# Designing a minibinder against ribosome-binding factor A

The site on bacterial ribosome-binding factor A poses a mixed chemical problem. Helices and strands present polar side chains, arginines and backbone groups alongside a stretch rich in leucine and methionine. A binder has to meet both kinds of surface, and the starting design does so with two helices in 81 residues.

Target sequence: MSTYQRPERVAQQLTQILSALLRQGVRDPRVTPLTITRVRMSPDLRVADINVVPLGGDGNGEELVAGLESATGFLRRQVGRQLRLRHTPELRFHLDTMLDQAIEMTRLLDRMSSEREE

Starting binder: MSKKKKKKEKEDKRIQELELLIQEVRDLADELVEALKEAYKKTKDKKKRKRILKLMKNVQENALRNIKAIIREIAEIEKEQ

The predicted pose of the binder on its target:
């Protein structure tokens, strides 16, 4: 019996909560200004996958994610205070791969558009 | 209650709205690409397959362009804070 705790709605709430928390700042200096580009909840609402990019565009994305991972305990506790779910989801941070995906599609198209191997 | 605090709260809500918009753009693009992948699997005509791949590329490039523009808007708001 499902009601109104759909994964998409929870993901929207979590985006708002995390956006505010991360702009307030965390202790780890590797967590620089960032933009949340995707939040996806597992169907059982126990895991959240959060994609981020450095706001400056030229920041070290791997250091950003490492800093976020070191801060997940703190972030999860703050999320649990604001998100009214039976279980607070585990937070998993990833560097967003939008550009890599676009480059791979371009390579695939170029290979398949050619009538000869190149 | 200060005017500065109200302005910051309004800007923060705008940033949150823009981050949600980024996700809508990504979700729509993913949905379109998955539909095109299914069409690609069902079509054996070389010309149609090539058109489908070009459409997938265009969908992803348009989504990326839109997302980059939204990120620039977020950066402008934060620069003013």
């Amino acid at each position: 019996m499902s009601t109104y705790q759909r994964p998409e709605r929870v993901a929207q709430q979590l985006t708002q909560i995390l956006s505010a928390l991360l702009r307030q700042g965390v202790r780890d200096p590797r967590v620089t200004p960032l933009t949340i580009t995707r939040v996806r909840m597992s169907p059982d609402l126990r895991v959240a996958d959060i994609n981020v990019v450095p706001l400056g565009g030229d920041g070290n994305g791997e250091e950003l994610v490492a800093g976020l991972e070191s801060a997940t305990g703190f972030l999860r506790r703050q999320v649990g205070r604001q998100l009214r779910l039976r279980h607070t989801p585990e937070l998993r941070f990833h560097l967003d791969t939008m550009l890599d995906q676009a480059i791979e599609m371009t390579r695939l198209l170029d290979r398949m558009s050619s009538e000869r191997e190149e | 209650m200060s005017k500065k605090k109200k302005k910051k709260e309004k800007e923060d809500k705008r940033i949150q709205e823009l981050e949600l918009l980024i996700q809508e753009v990504r979700d729509l693009a993913d949905e379109l690409v998955e539909a095109l992948k299914e069409a690609y699997k069902k079509t054996k005509d070389k010309k149609k397959r090539k058109r489908i791949l070009k459409l997938m590329k265009n969908v992803q490039e348009n989504a990326l362009r839109n997302i980059k523009a939204i990120i620039r808007e977020i950066a402008e708001i934060e620069k003013e804070q």

All structures and outcomes here are computed, and none has been confirmed by experiment. At each step, a script makes one or more changes to the running best.

## Step 1: D27N

Relative to the running best, D27N weakens the predicted interaction. Asp27, on the binder's first helix, forms salt bridges with target Arg38 and Arg40, whereas asparagine only grazes them. Binder Gln23 also loses its packing against target Thr37. The two side chains are similar in size, so the missing negative charge is the likely cause. The change is dropped.

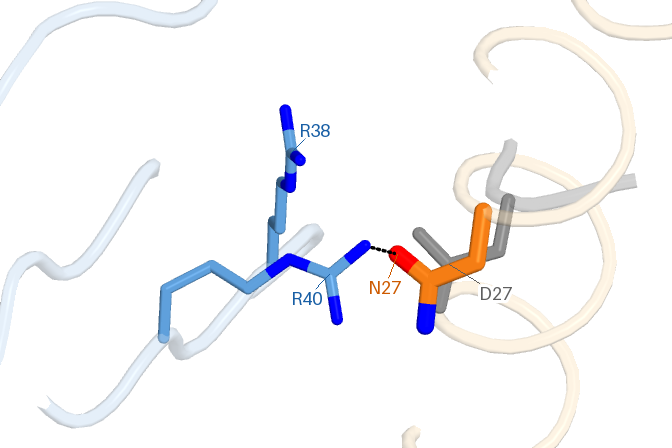
D27N beside target Arg38 and Arg40, with the old side chain in gray, the new one in orange and target residues in blue. Here and below, any dashes link polar atoms that lie close in one sampled model; only those that persist from model to model count as bonds in the text.

## Step 2: E19M/L20I/Q23A

With E19M/L20I/Q23A, predicted binding falls sharply, and the model cannot place the binder reliably. In the running best, binder Glu19 hydrogen-bonds to target Ser19 and the backbone of Ile36. Binder Leu20 rests against target Gln12, Thr15 and Gln16, while binder Gln23 hydrogen-bonds to target Thr15 and the backbone of Val39.

Methionine and alanine cannot reproduce those side-chain bonds, which may explain the loss, although no single change can be blamed. All three are discarded.

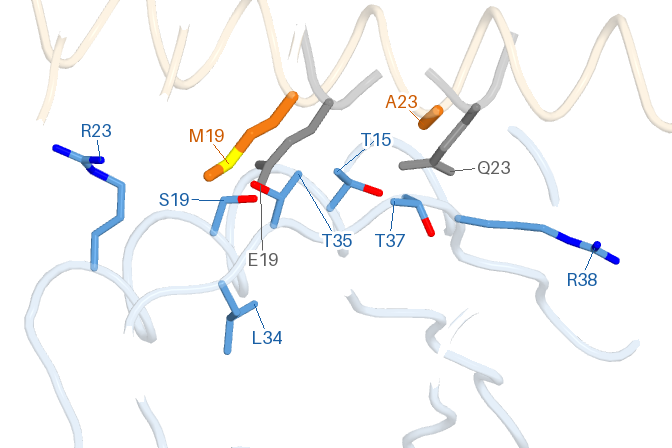
E19M and Q23A near target Thr15, Ser19, Thr35, Thr37 and Arg38.

## Step 3: I15N/L20D

Modeling suggests that the binder loses much of its affinity upon I15N/L20D, and no dependable bound arrangement emerges. Binder Ile15 had lain against target Arg23, and binder Leu20 against the helix bearing target Gln12, Thr15 and Gln16. Even polar residues offer methylene and methyl groups for packing, and shorter, polar replacements probably cover these poorly. Neither change is kept.

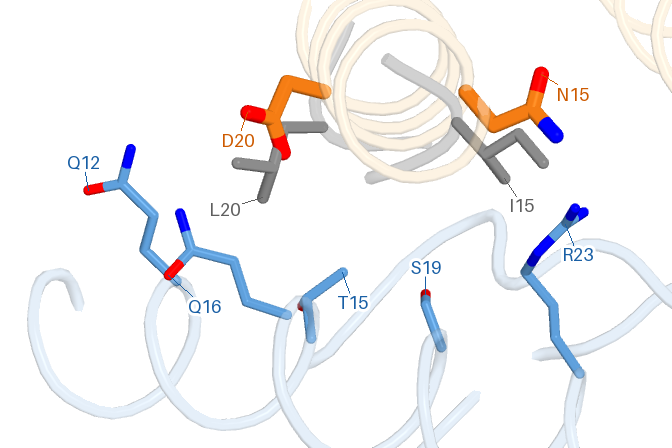
L20D and I15N with target Gln12, Thr15, Gln16, Ser19 and Arg23.

## Step 4: L20T

Grafting L20T onto the running best loosens its predicted grip. Threonine makes no lasting contact where leucine met target Gln12, Thr15 and Gln16, and binder Gln23 loses its bond to the target's Val39 backbone.

Binder Glu19 gains a salt bridge with target Arg23, and binder Ile71 reaches target Leu55, but these do not compensate. Threonine seems too short to do leucine's job, and Leu20 stays.

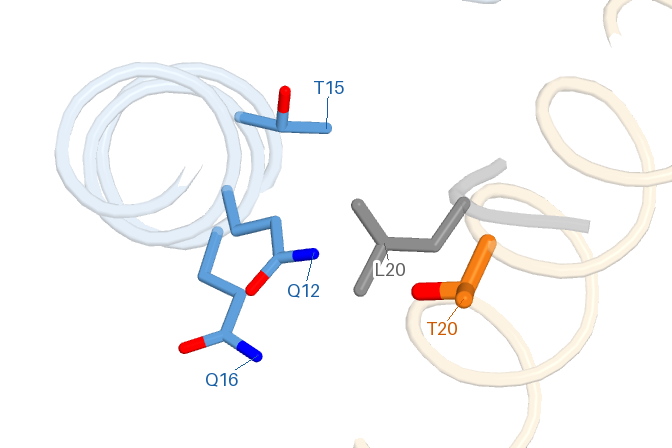
L20T opposite target Gln12, Thr15 and Gln16.

## Step 5: L20K

L20K makes the modelled interaction much weaker than that of the running best. Lysine only brushes target Gln12. Packing is also lost between the Gln16 residues of the two chains, and between binder Gln23 and target Thr37.

Length alone is evidently insufficient at this position. Together with the threonine result, this suggests a need for leucine's nonpolar bulk and shape. Lysine is rejected.

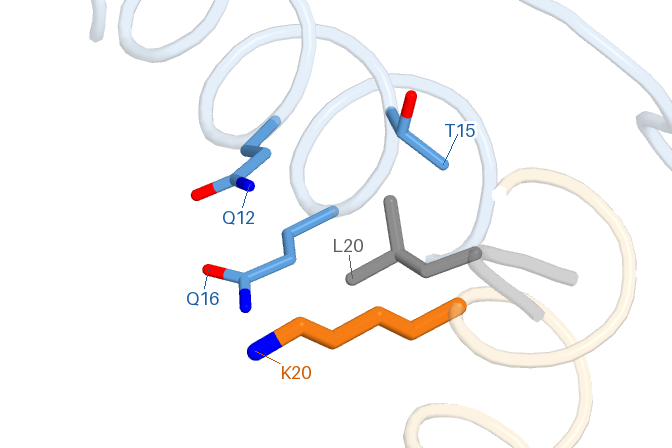
L20K opposite target Gln12, Thr15 and Gln16.

## Step 6: R26D/D27Y/K50H

Predicted binding moves neither up nor down appreciably with R26D/D27Y/K50H. Binder Arg26 had lain against target Thr37, Arg38 and Met98, pairing with Asp96 but sitting close to the like charge of Arg38. Aspartate there forms salt bridges with target Arg38 and Arg40, taking over from binder position 27, where tyrosine hardly reaches Arg40.

On the binder's second helix, His50 gives up lysine's contact with target Ser113. Moving the acid by one position may preserve enough charge pairing to balance the losses. The running best is unchanged.

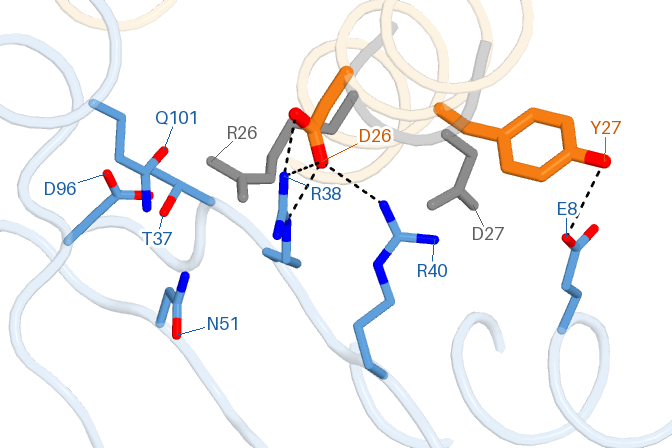
R26D and D27Y among target Thr37, Arg38, Arg40 and Asp96.

## Step 7: Q60I

The binder is predicted to gain affinity upon Q60I. Gln60, on its second helix, touches target Met105. Isoleucine keeps that contact and adds target Ala102. These nonpolar residues lie along one face of a target helix, so a hydrocarbon side chain plausibly fits them better than an amide that prefers water. Q60I joins the running best.

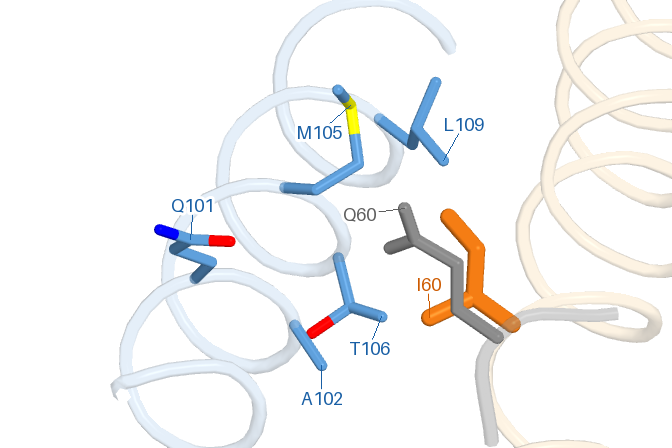
Q60I facing the target helix around Ala102 and Met105.

## Step 8: D12V/R26Q

Adding D12V/R26Q tightens the modelled grip. At binder position 12, valine trades aspartate's salt bridge with target Arg23 for nonpolar contact with target Ala20. Binder Gln26 gives up the salt bridge with target Asp96, but hydrogen-bonds to the Thr37 backbone and lies against Arg38 without repelling it.

Elsewhere, binder Gln16 bonds to the backbone of target Gln16, and binder Lys46 and Leu64 pick up target Glu117 and Met98, respectively. Better packing and relief of repulsion could both contribute, and their shares cannot be separated. Both changes are carried forward.

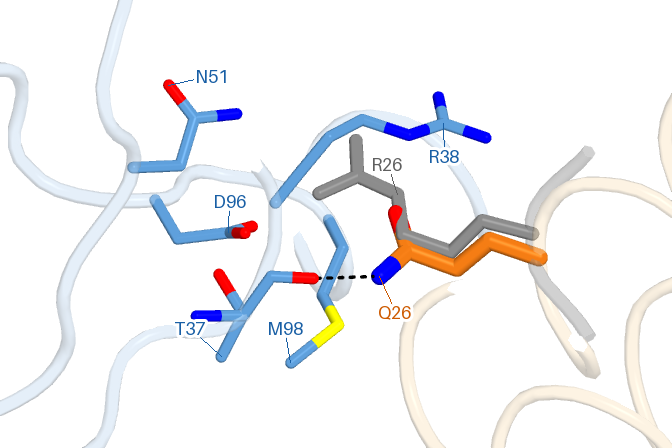
R26Q near target Thr37, Arg38, Asp96 and Met98.

## Step 9: E19V/Q26S

Against the running best, E19V/Q26S greatly weakens the predicted interaction. Binder Val19 touches target Thr15 and Ile36, but lacks glutamate's hydrogen bonds to Ser19 and the Ile36 backbone and its salt bridge with Arg23. Binder Ser26 loses the bond to the target's Thr37 backbone and only skims Met98.

Binder Gln23 also loses its bond to the target's Val39 backbone. The polar network along the target strand appears to unravel, despite extra packing by the binder's second helix. Both changes are dropped.

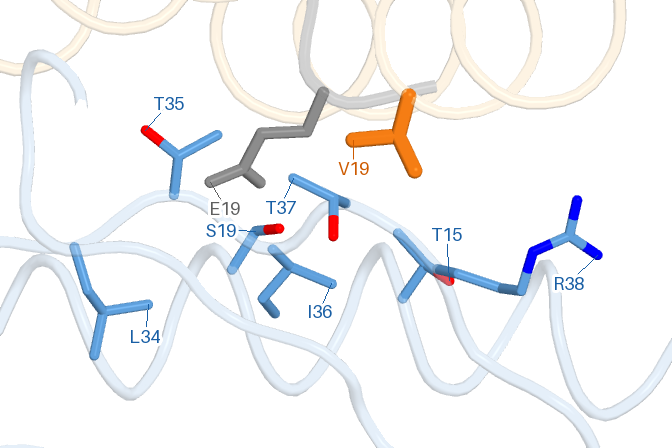
E19V with target Thr15, Ser19, Ile36 and neighboring strand residues.

## Step 10: E19D/L53N

E19D/L53N sends predicted binding downward. Binder Asp19 keeps the hydrogen bond to target Ser19 but loses Arg23 and Ile36, which suggests that charge is of limited use without glutamate's reach. On the second helix, binder Leu53 had covered target Leu109, Met112 and Ser113, and asparagine retains only Leu109. Either loss could account for the result, and neither change is retained.

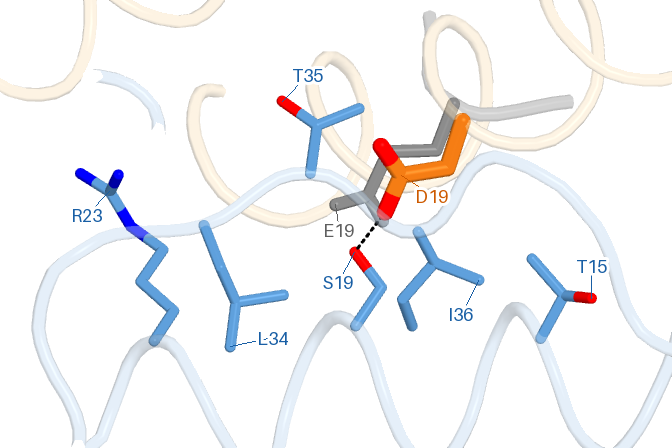
E19D near target Ser19, Arg23 and Ile36.

## Step 11: R49K

In the model, the binder retains about the same affinity upon R49K. Arg49, on its second helix, has no persistent target contact. Lysine comes to rest against target Arg116, bringing like charges together, and binder Leu64 loses touch with target Met98. Any benefit from the new contact may be offset by these costs. Arg49 remains in the running best.

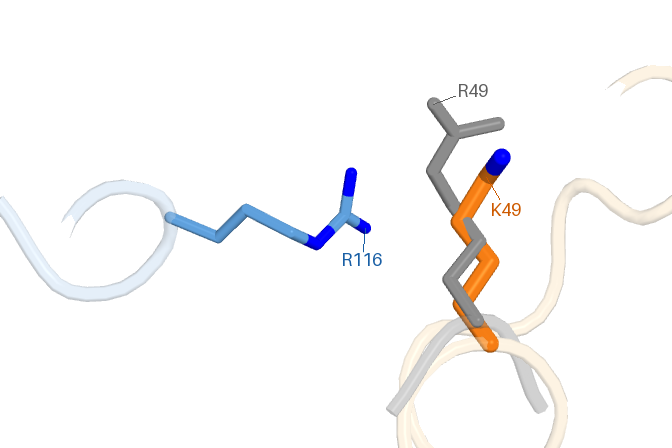
R49K beside target Arg116.

## Step 12: D30Y/E78V/Q81M

Grafting D30Y/E78V/Q81M onto the running best improves its predicted grip. Binder Val78 gives up glutamate's salt bridge with target Arg23, keeps Leu55 and adds Pro33, a nonpolar pairing well suited to valine. Binder Tyr30 forfeits aspartate's salt bridges with target Arg38 and Arg40 and finds no stable partner. Binder position 81, at the chain end, has no regular contact before or after.

Elsewhere, binder Val12 meets target Arg23, binder Ile74 meets target Thr35, and the backbone of binder Gln23 bonds to target Arg38. Closer packing around Val78 is a plausible explanation, but no variant isolates it. All three changes are carried forward.

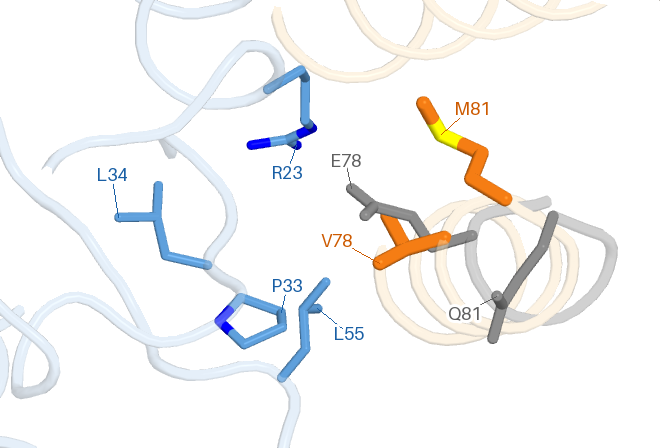
E78V and Q81M with target Arg23, Pro33, Leu34 and Leu55.

## Step 13: E19N/D27W

E19N/D27W leaves the computed interaction far weaker than that of the running best. Like aspartate, asparagine at binder position 19 holds only target Ser19, losing Arg23 and Ile36. Binder Trp27 makes no sustained contact in place of the salt bridge with target Arg38, and the backbone bond from binder Gln23 to that arginine disappears. Removing both acids probably leaves the first helix poorly anchored, and the pair is discarded.

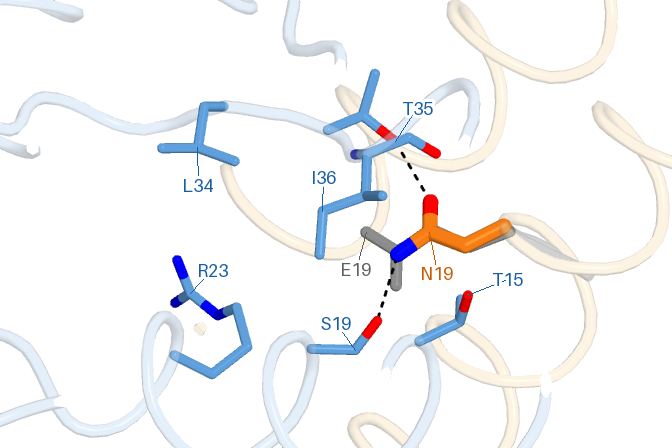
E19N near target Ser19, Arg23 and Ile36.

## Step 14: I22M/Y30D/L53I

Predicted binding holds roughly level with I22M/Y30D/L53I. Binder Met22 lies against target Thr37 as isoleucine did. Binder Ile53 keeps target Met112 and Ser113 and adds Leu109, so both swaps preserve nonpolar contact.

Binder Asp30 restores the salt bridges with target Arg38 and Arg40, while binder Gln23 loses its Thr37 packing and its backbone bond to Arg38. The gains and losses may cancel, and the running best stands.

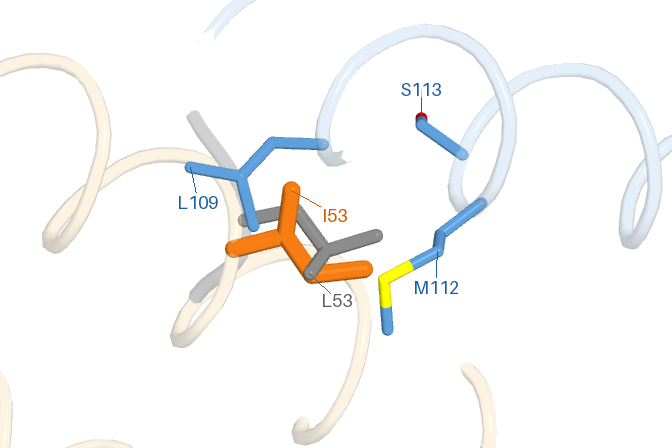
L53I against target Leu109, Met112 and Ser113.

## Step 15: D27A/I60H/I67L

Modeling suggests a loss of affinity upon D27A/I60H/I67L. Binder Ala27 cannot form the salt bridge with target Arg38. Binder His60 keeps target Met105 but loses Ala102, returning to the contact that glutamine made. Binder Leu67 scarcely reaches target Met98, which isoleucine had covered. Each change removes something, so the cost may be shared, and none is adopted.

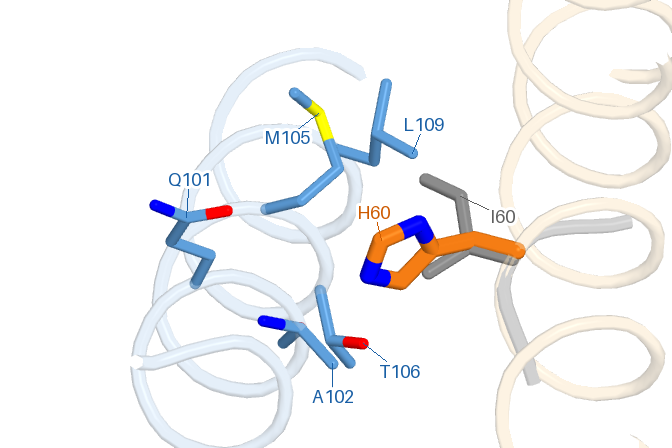
I60H facing target Ala102, Met105 and their helical neighbors.

## Step 16: E19Q/K50E

Introducing E19Q/K50E slackens the predicted grip. Binder Gln19 is long enough to keep the hydrogen bonds to target Ser19 and the Ile36 backbone, but has no charge to pair with Arg23. Binder Glu50 loses lysine's salt bridge with target Glu117 and only brushes Ser113. Binder Lys57 also loses its packing against target Asp110. Poorer charge matching on both helices is a reasonable explanation, and the changes are dropped.

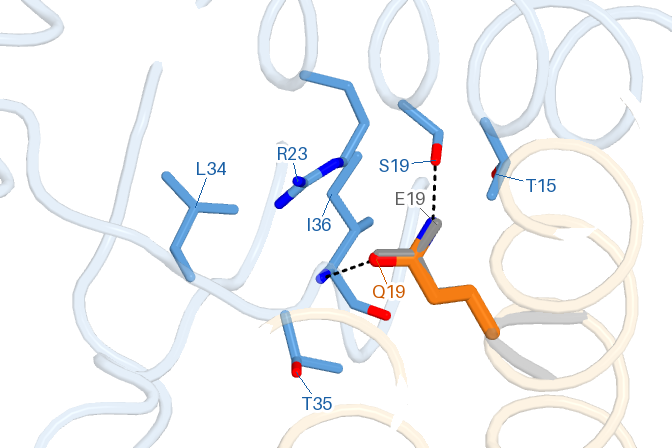
E19Q near target Ser19, Arg23, Thr35 and Ile36.

## What this target wants from a binder

The overall best design comes from step 12 and carries D12V/R26Q/D30Y/Q60I/E78V/Q81M. It is predicted to bind far better than the start, with a confidently modelled interface.

Final binder: MSKKKKKKEKEVKRIQELELLIQEVQDLAYELVEALKEAYKKTKDKKKRKRILKLMKNVIENALRNIKAIIREIAEIVKEM

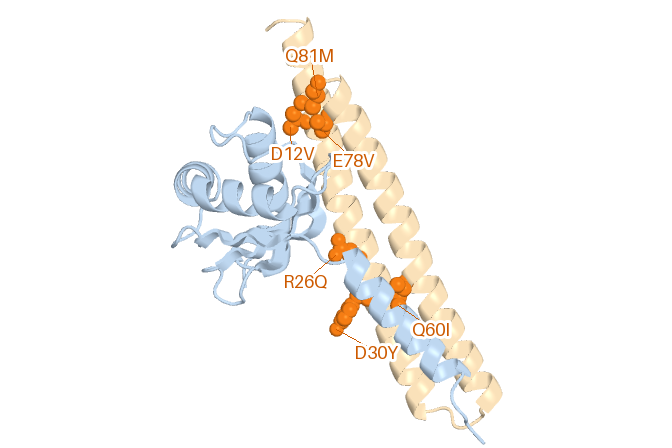
The final complex, with the target in pale blue, the binder in pale orange and side chains that differ from the start as orange spheres.

On the binder's first helix, the predictions favor leucine at position 20 against target Gln12, Thr15 and Gln16. They also favor glutamate at 19, which has both the reach for the target's Ile36 backbone and the charge for Arg23, although every replacement there came with other changes. Binder Gln23 and Gln26 supply hydrogen bonds to the target strand. An acid near target Arg38 is preferred, normally Asp27, while Asp30 appears dispensable.

On the second helix, the predictions favor nonpolar side chains. The clearest case is binder Ile60 against target Ala102 and Met105. Binder Leu53, Met56, Leu64 and Ile67 cover more of that target helix, and Ile74 and Val78 meet target Leu55. Binder Lys50 and Lys57 complement target Glu117 and Asp110.

The predictions argue against short polar or charged residues at binder position 20, shortening or neutralizing Glu19, and removing the acid at 27 without a nearby substitute. Salt bridges need not all be preserved, since some are given up in steps that improve predicted binding while adding nonpolar contact.